# Side-chain swaps in an antibody against Ap4A hydrolase

The target is diadenosine tetraphosphate (Ap4A) hydrolase from Actinomycetes. Its site consists mostly of loops, including a stretch rich in glycine and proline, along with several charged residues from helices and a strand.

Target sequence: MTPEPCPICAKHRGDGPLVGPVLHEDRLVVASLRADGPPGYAFVETRRHVGGLEDLTPDEAAALGRTTSGLARALAAVLPVERVHTFVAGLGVDHLHQHVYVRPRGTPADVPWWPPAPSALALDASTLAVRLRAQLS

Starting antibody Fv: VH: QVQLVQSGAEVKKPGASVKVSCKASGYTFTDHSLHWVRQAPGQGLEWMGRIYPKDGGTKYAPRLQDRVTMTRDTSTSTVYMELSSLRSEDTAVYYCARLGNGRERGMDYWGQGTTVTVSS VL: DVVMTQSPLSLPVTLGQPASISCKSSQSLDKGGVFASINWFQQRPGQSPRRLIYENVARDSGVPDRFSGSGSGTDFTLKISRVEAEDVGVYYCMQVGPDFNTFGQGTRLEIK

Predicted structure:
């Protein structure tokens, strides 16, 4: 009898699907683009199966914050950014993953912060990943 | 520093089985799946399957799943591939290869290959 | 099940000239919320395969910069900007899938 596998744990060990290009990886966190999302939509995930923010070690919390801030800076350098938004929901997948995404410059004021507005940019995730990695290094 | 060292060449008769070993070193054995790929003389590469050493979980190519078994021994950092009911068309070089993780996903390091000859 | 089709299967090239190898997948590798990528391998005569390219475009460590990968979706290309004698061998693309891995048929590069 096998438990239902965590898709994020499986992904980190080379099983199951990736959701997009990996932007950053270290001992504690992995950041990747969401290939089928708006340009600049990314996830920052813990490597350890952590259910929520309350279960982070101090080092994991620091790595998550540092990586999210670095990614926001890289996004602002590469895309026409008004604001980088971020949140943790955790209602679907029980492995901690932080959403990071862009409110494009020129988005009308009455467009809500969530869900992300459709983007007019035609920029594939692989090309964007190359540019973002250059900013993150 | 990552090394995959395979067992030596084998000569077998049709109907027999062969078990090829692949000993890994230079990395954390349980962190990467090991894949088996074979190449018949003058032919291309054929993926056979993989094993994930931490839990022993396997996936096999559908054409081979009835005849192939992969196992591991975490105490010796070794993976085994056994192919049963051998036929002459199983004559090939058998490679193990490590799967890289993350951005580098794919077969990043390869063993030296093990020649298996099946002849009457 | 993804099928990877390479062309050409045989590629005679004059030294110093460019070479281009195509690899096409039977279905998009970045469809349905799944991001699958390809690797490119070189197999010199009598040797194990060696990875040249991962994630469609990234050169592996120690691979000369005359090798480049490109493409997404269904169409992928390996280019050699100036073929050298040491480049003789067979080149394979491989789809790195969620469950299975799939090789192209191989492209034999030879010097004219």
């Amino acid at each position: 009898m096998t438990p239902e596998p965590c898709p994020i744990c499986a992904k980190h060990r080379g099983d199951g699907p990736l959701v997009g290009p990996v932007l950053h990886e270290d001992r504690l966190v992995v950041a990747s683009l969401r290939a089928d999302g708006p340009p600049g939509y990314a996830f920052v995930e813990t490597r350890r199966h952590v259910g929520g923010l309350e279960d982070l070690t101090p080092d994991e919390a620091a790595a998550l914050g540092r990586t999210t801030s670095g990614l926001a800076r890289a996004l602002a350098a590469v895309l026409p950014v008004e604001r980088v938004h971020t949140f943790v929901a955790g209602l679907g997948v029980d492995h901690l993953h932080q959403h990071v995404y862009v409110r494009p410059r020129g988005t009308p004021a009455d467009v809500p912060w969530w869900p992300p507005a459709p983007s007019a940019l035609a920029l594939d995730a692989s090309t964007l990943a190359v540019r973002l990695r250059a900013q993150l290094s | 520093q990552v090394q995959l060292v395979q067992s030596g060449a084998e000569v077998k008769k049709p109907g027999a089985s062969v078990k090829v070993s692949c000993k890994a070193s230079g990395y954390t054995f349980t962190d990467h799946s090991l894949h088996w790929v074979r190449q018949a003389p003058g032919q291309g590469l054929e993926w056979m399957g993989r094993i994930y050493p931490k839990d022993g979980g396997t996936k096999y190519a559908p054409r081979l799943q009835d005849r192939v078994t992969m196992t591991r021994d975490t105490s010796t950092s070794t993976v085994y591939m056994e192919l049963s009911s051998l036929r002459s068309e199983d004559t090939a070089v058998y490679y193990c290869a490590r799967l890289g993780n993350g951005r580098e996903r794919g077969m990043d390091y390869w063993g030296q290959g093990t020649t298996v000859t099946v002849s009457s | 099940d993804v099928v990877m089709t390479q062309s050409p299967l045989s590629l005679p090239v004059t030294l110093g000239q460019p070479a281009s190898i195509s690899c096409k997948s039977s279905q998009s590798l970045d469809k349905g919320g799944v991001f699958a990528s390809i690797n490119w391998f070189q197999q010199r005569p009598g040797q194990s395969p060696r990875r040249l390219i991962y994630e469609n475009v990234a050169r592996d460590s120690g691979v000369p910069d005359r090798f480049s990968g490109s493409g997404s979706g269904t169409d992928f290309t390996l280019k050699i900007s100036r073929v050298e004698a040491e480049d003789v061998g067979v080149y394979y693309c491989m789809q790195v899938g969620p469950d299975f891995n799939t090789f192209g048929q191989g492209t034999r590069l030879e010097i004219k």

The prefixes H: and L: mark the antibody's heavy and light chains, and residues without a prefix belong to the target. Numbering runs sequentially along each chain. All structures and effects described here come from computational prediction, and none is measured.

## Round 1

What happens when H:Tyr52 to Asn, H:Arg103 to Tyr and L:Phe35 to Tyr are combined?

Prediction: Predicted affinity decreases. In the starting design, H:Tyr52 rests against Arg13, H:Arg103 against Val22 and Arg133, and L:Phe35 against the loop from Leu18 to Pro21. The variant cannot be placed reliably on the target, and no individual swap can be blamed. The start remains the best design so far.

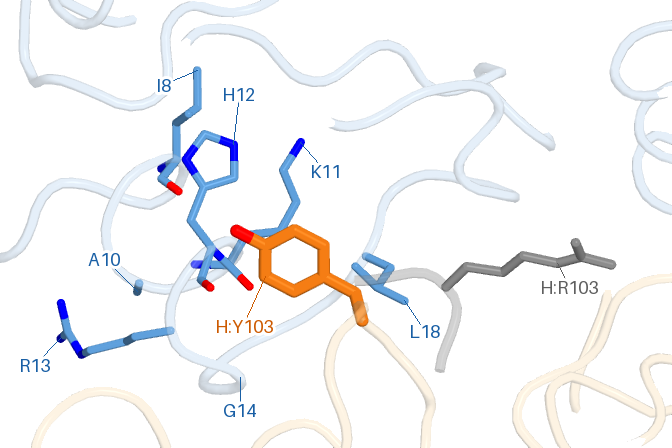
H:Arg103 to Tyr, overlaid on the earlier pose near Lys11, His12 and Arg13, with the old side chain gray, the new one orange and target residues blue. The close-ups each come from a single predicted structure, whose polar contacts are dashed; a bond that most other predictions lack is treated as absent in the text.

## Round 2

How does the design respond to H:Asn101 to Gln, L:Gly33 to His and L:Phe35 to Arg?

Prediction: The combination lowers predicted affinity and is dropped. H:Asn101 and L:Gly33 only graze the target beforehand, whereas L:Phe35 covers a largely nonpolar patch. A charge there could be costly, but the swaps are not separated and the new pose is uncertain.

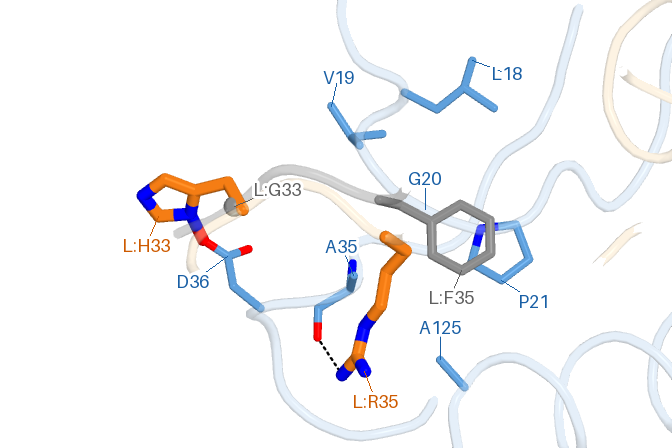
L:Phe35 to Arg and L:Gly33 to His, with target Leu18 to Pro21, Ala35 and Asp36.

## Round 3

What does H:Tyr52 to Ala do alone?

Prediction: Predicted affinity decreases, so tyrosine stays. Its ring lies against Arg13, which alanine's methyl group probably cannot reach, and alanine offers no polar interaction in exchange. There is no dependable pose to confirm this.

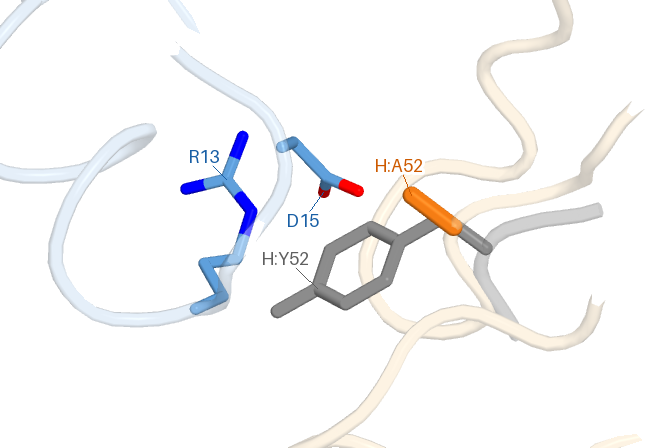
H:Tyr52 to Ala beside target Arg13 and Asp15.

## Round 4

What follows from L:Phe35 to Leu?

Prediction: A decrease in predicted affinity follows. Phenylalanine contacts Leu18, Val19, Gly20, Pro21 and Ala35, while its backbone hydrogen-bonds to that of Leu18. The variant's placement is unresolved, but since leucine is also nonpolar, the ring's size and flat shape probably matter.

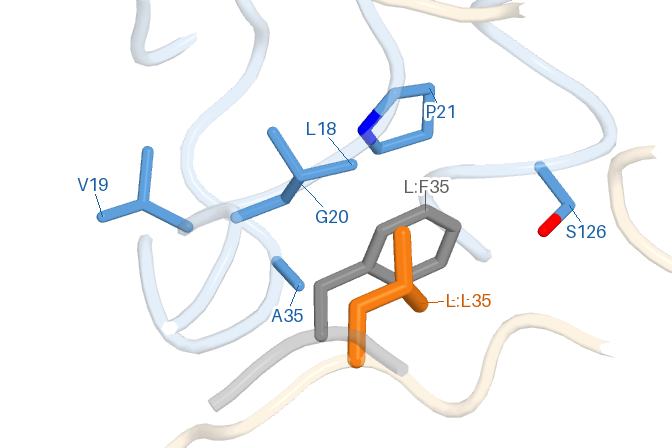
L:Phe35 to Leu beside target Leu18 to Pro21 and Ala35.

## Round 5

How does H:Gly102 to Leu fare?

Prediction: This swap decreases predicted affinity. The glycine makes only glancing contact with Leu18, Val22 and Glu25. Leucine might crowd that space or disfavor a bend in CDR-H3 that glycine permits, though the modelled complex is too uncertain to tell.

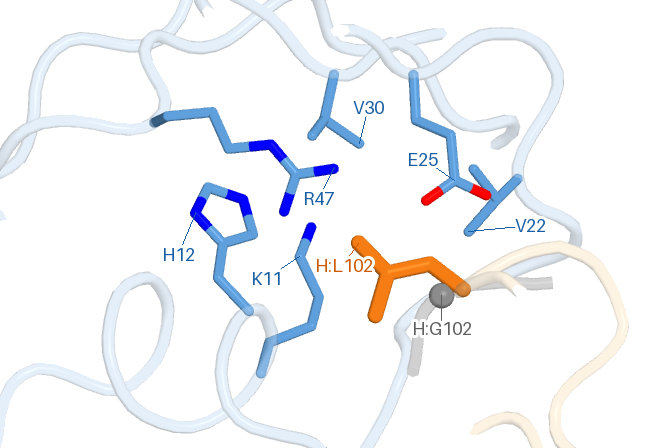
H:Gly102 to Leu near target His12, Val22 and Glu25.

## Round 6

What is the joint effect of H:Arg105 to Phe, L:Val34 to Tyr and L:Phe35 to Tyr?

Prediction: Predicted affinity decreases, leaving the start in place. H:Arg105 donates hydrogen bonds to the backbone of Lys11 and Gly16, which a phenylalanine side chain cannot do. L:Val34 sits against Pro17, where tyrosine may be too bulky. With no trustworthy new pose, any of the swaps could be responsible.

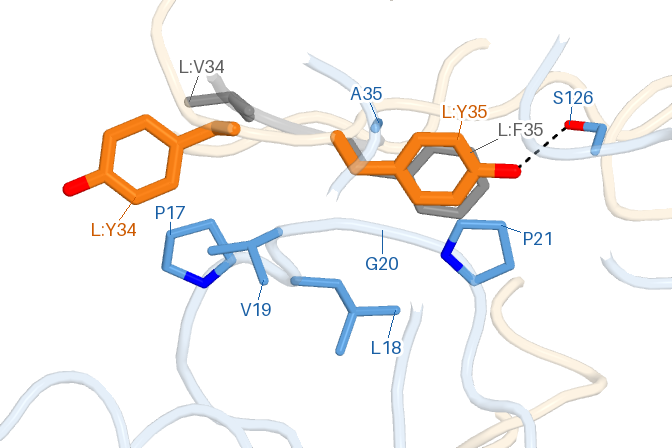
L:Phe35 to Tyr and L:Val34 to Tyr along target Pro17 to Pro21.

## Round 7

What does H:Arg103 to Tyr do by itself?

Prediction: Predicted affinity increases, and this becomes the best design so far. Arginine at this CDR-H3 position holds a positive charge close to Arg133. Tyrosine instead settles among Lys11, His12, Val22, Glu25 and Val30 and hydrogen-bonds to His12 and Arg47. Less repulsion and a snugger fit plausibly explain the gain.

Elsewhere, the light chain picks up contact with Ser126, while hydrogen bonds from H:Arg105 to Lys11 and from L:Pro98 to Gly16 disappear. The loss in round 1 therefore seems to involve the accompanying swaps.

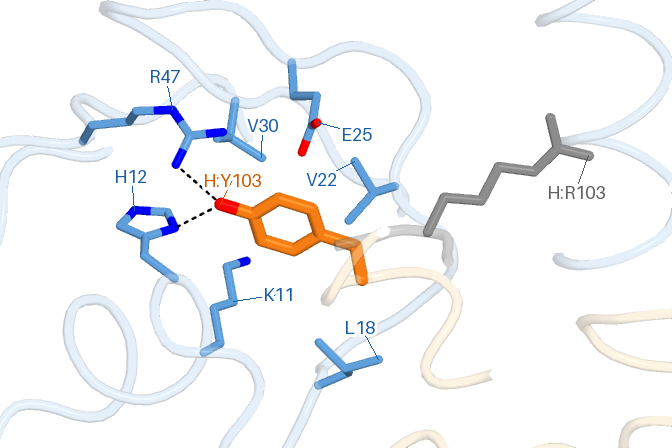
H:Arg103 to Tyr among target Lys11, His12, Val22, Glu25, Val30 and Arg47.

## Round 8

With H:Tyr103 carried forward, what comes of L:Pro98 to His?

Prediction: The swap increases predicted affinity and is kept. Proline in CDR-L3 lies against Gly16 and Pro17, whereas histidine finds no lasting partner on the target. H:Arg105 also loses its contact with Asp15. These changes do not explain the improvement.

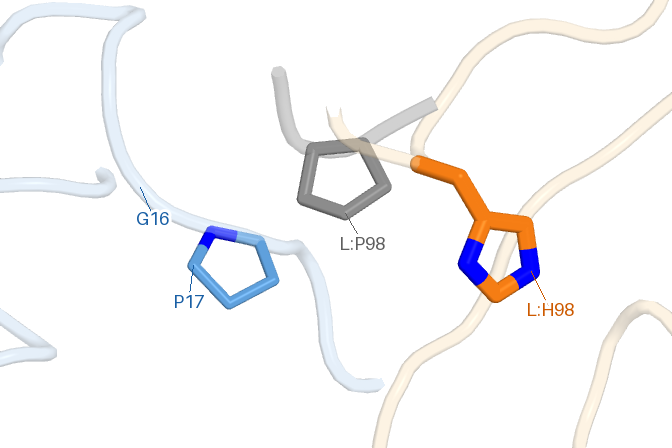
L:Pro98 to His near target Gly16 and Pro17.

## Round 9

What happens with L:Phe35 to Tyr as the only swap?

Prediction: Relative to the best design so far, predicted affinity decreases. Tyrosine preserves phenylalanine's contacts and adds a hydrogen bond to Ser126, so the contacts alone give no reason for the loss. Perhaps that bond does not repay the cost of taking the hydroxyl out of water.

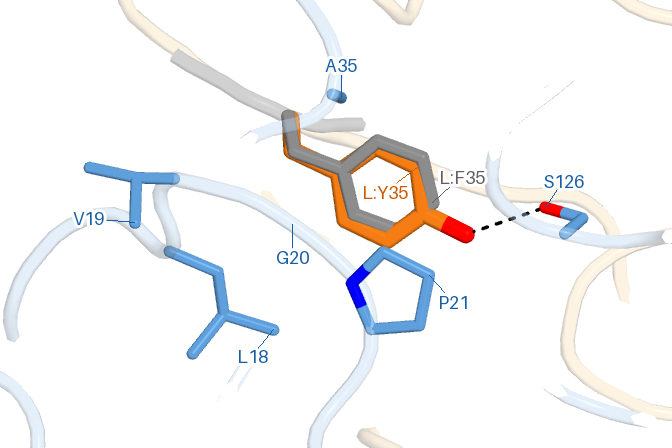
L:Phe35 to Tyr with target Leu18 to Pro21, Ala35 and Ser126.

## Round 10

And L:Phe35 to Ser?

Prediction: Predicted affinity decreases sharply. Serine retains the backbone hydrogen bond to Leu18 but nestles only against Val19. A new contact between L:His98 and Pro17 evidently does not compensate. This suggests that much of the position's value lies in the nonpolar surface the ring covers.

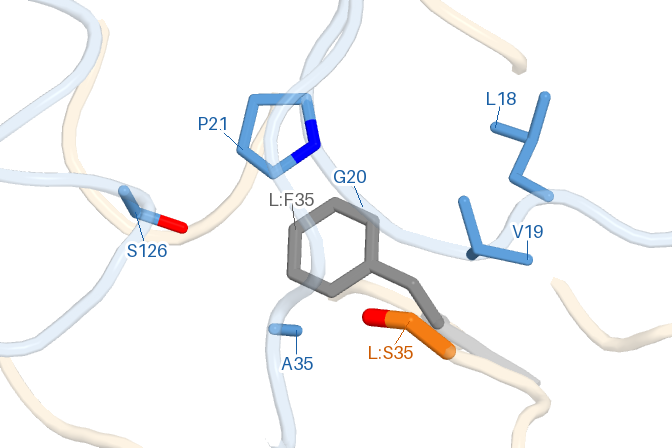
L:Phe35 to Ser near target Leu18, Val19 and Pro21.

## Round 11

How does L:Phe35 to Ile compare?

Prediction: There is a large decrease in predicted affinity, and phenylalanine stays. No reliable pose emerges. Isoleucine branches close to the backbone and may be unable to lie along Leu18 to Pro21 as a flat ring does. As with leucine, being hydrophobic appears insufficient.

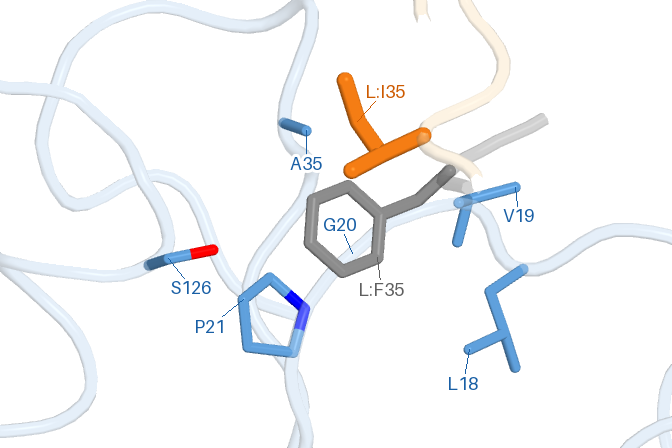
L:Phe35 to Ile alongside target Leu18 to Pro21 and Ala35.

## Round 12

What results from H:Tyr52 to Asp, H:Tyr103 to Arg and L:Asp30 to Val?

Prediction: Predicted affinity increases greatly, and all three swaps are carried forward. H:Tyr52 had touched Arg13 and hydrogen-bonded to its backbone. Aspartate forms a salt bridge with that arginine, despite the like charge of nearby Asp15. Other residues also gather around Arg13: H:Asp55 makes a salt bridge, H:Lys54 leans against it, and H:Ser33 bonds to it backbone to backbone.

The restored H:Arg103 gives up tyrosine's contacts, makes a backbone hydrogen bond with Glu25 and again lies near Arg133. L:Val30 only brushes Ala35, and light-chain hydrogen bonds to Ser126 are lost. The network around Arg13 is a plausible source of the gain, but no variant isolates it.

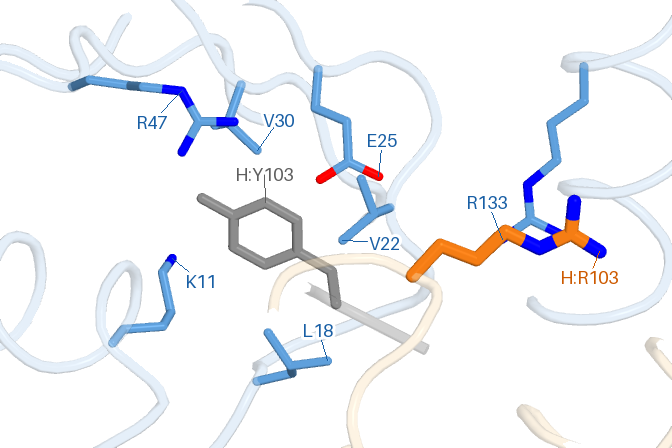
H:Tyr103 to Arg with target Val22, Glu25, Arg47 and Arg133.

## Round 13

What do H:Asn101 to Ala, H:Arg103 to Tyr and L:Val34 to Leu do together?

Prediction: They decrease predicted affinity and are not kept. Alanine forfeits asparagine's hydrogen bonds to the backbone of His12 and Gly14. Tyrosine regains its bonds to His12 and Arg47, and leucine touches Pro17 as valine did. However, the pose shifts, and Arg13 loses its salt bridge with H:Asp52 and its contacts with H:Ser33 and H:Lys54. H:Asn101 may help hold that network together, or H:Tyr103 may favor a competing pose.

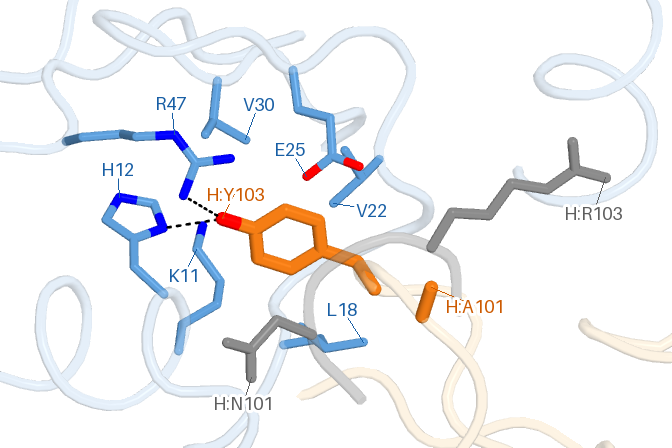
H:Arg103 to Tyr and H:Asn101 to Ala near target Lys11, His12, Glu25 and Arg47.

## Round 14

What is the effect of H:Arg50 to His, L:Gly33 to His and L:Glu55 to Asp?

Prediction: Predicted affinity decreases steeply. The salt bridge between H:Arg50 and Asp15 gives way to a hydrogen bond from the shorter, mostly neutral histidine. L:His33 adds a hydrogen bond to Asp36, and L:Asp55 maintains the salt bridge with Arg133. The lost charge pair is the likeliest cause, although the other swaps may contribute.

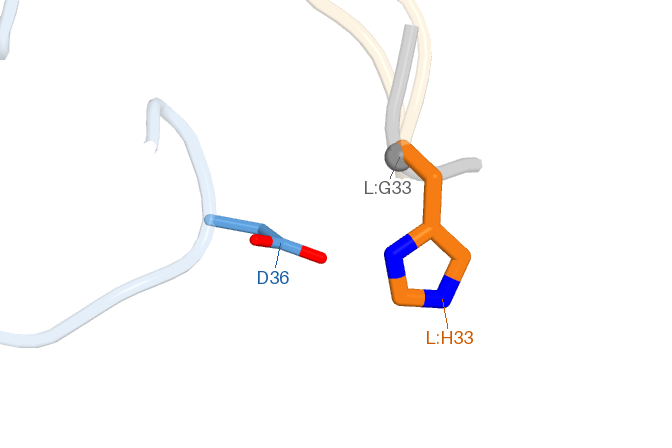
L:Gly33 to His beside target Asp36.

## What this target wants from a binder

The best design overall comes from round 12, with predicted affinity far above the start. Its net swaps are H:Tyr52 to Asp, L:Asp30 to Val and L:Pro98 to His.

Final sequence: VH: QVQLVQSGAEVKKPGASVKVSCKASGYTFTDHSLHWVRQAPGQGLEWMGRIDPKDGGTKYAPRLQDRVTMTRDTSTSTVYMELSSLRSEDTAVYYCARLGNGRERGMDYWGQGTTVTVSS VL: DVVMTQSPLSLPVTLGQPASISCKSSQSLVKGGVFASINWFQQRPGQSPRRLIYENVARDSGVPDRFSGSGSGTDFTLKISRVEAEDVGVYYCMQVGHDFNTFGQGTRLEIK

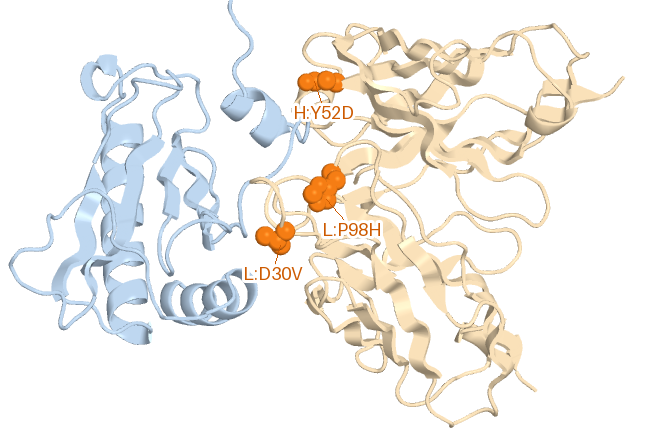
The whole final complex, with the target pale blue, the binder pale orange and side chains that differ from the start as orange spheres.

The predictions most clearly favor a plain aromatic ring, L:Phe35, against Leu18 to Pro21 and Ala35. Leucine and tyrosine each fare worse there, and serine and isoleucine much worse. They also favor L:His98 over proline, for reasons the contacts leave open.

Around that nonpolar patch, the favored design matches the target's charges: H:Asp52 and H:Asp55 with Arg13, H:Arg50 with Asp15, and L:Glu55 with Arg133. H:Asn101 and H:Arg105 supply hydrogen bonds to the target's backbone. Support for these positions comes from modelled contacts and combined swaps, so it is less direct.

H:Tyr103 helps as a lone swap in the starting design, yet the best design carries arginine, so that choice may depend on its surroundings. Overall, the predictions argue against replacing L:Phe35, or giving up the charge pairs at Arg13 and Asp15 in exchange for extra contacts elsewhere.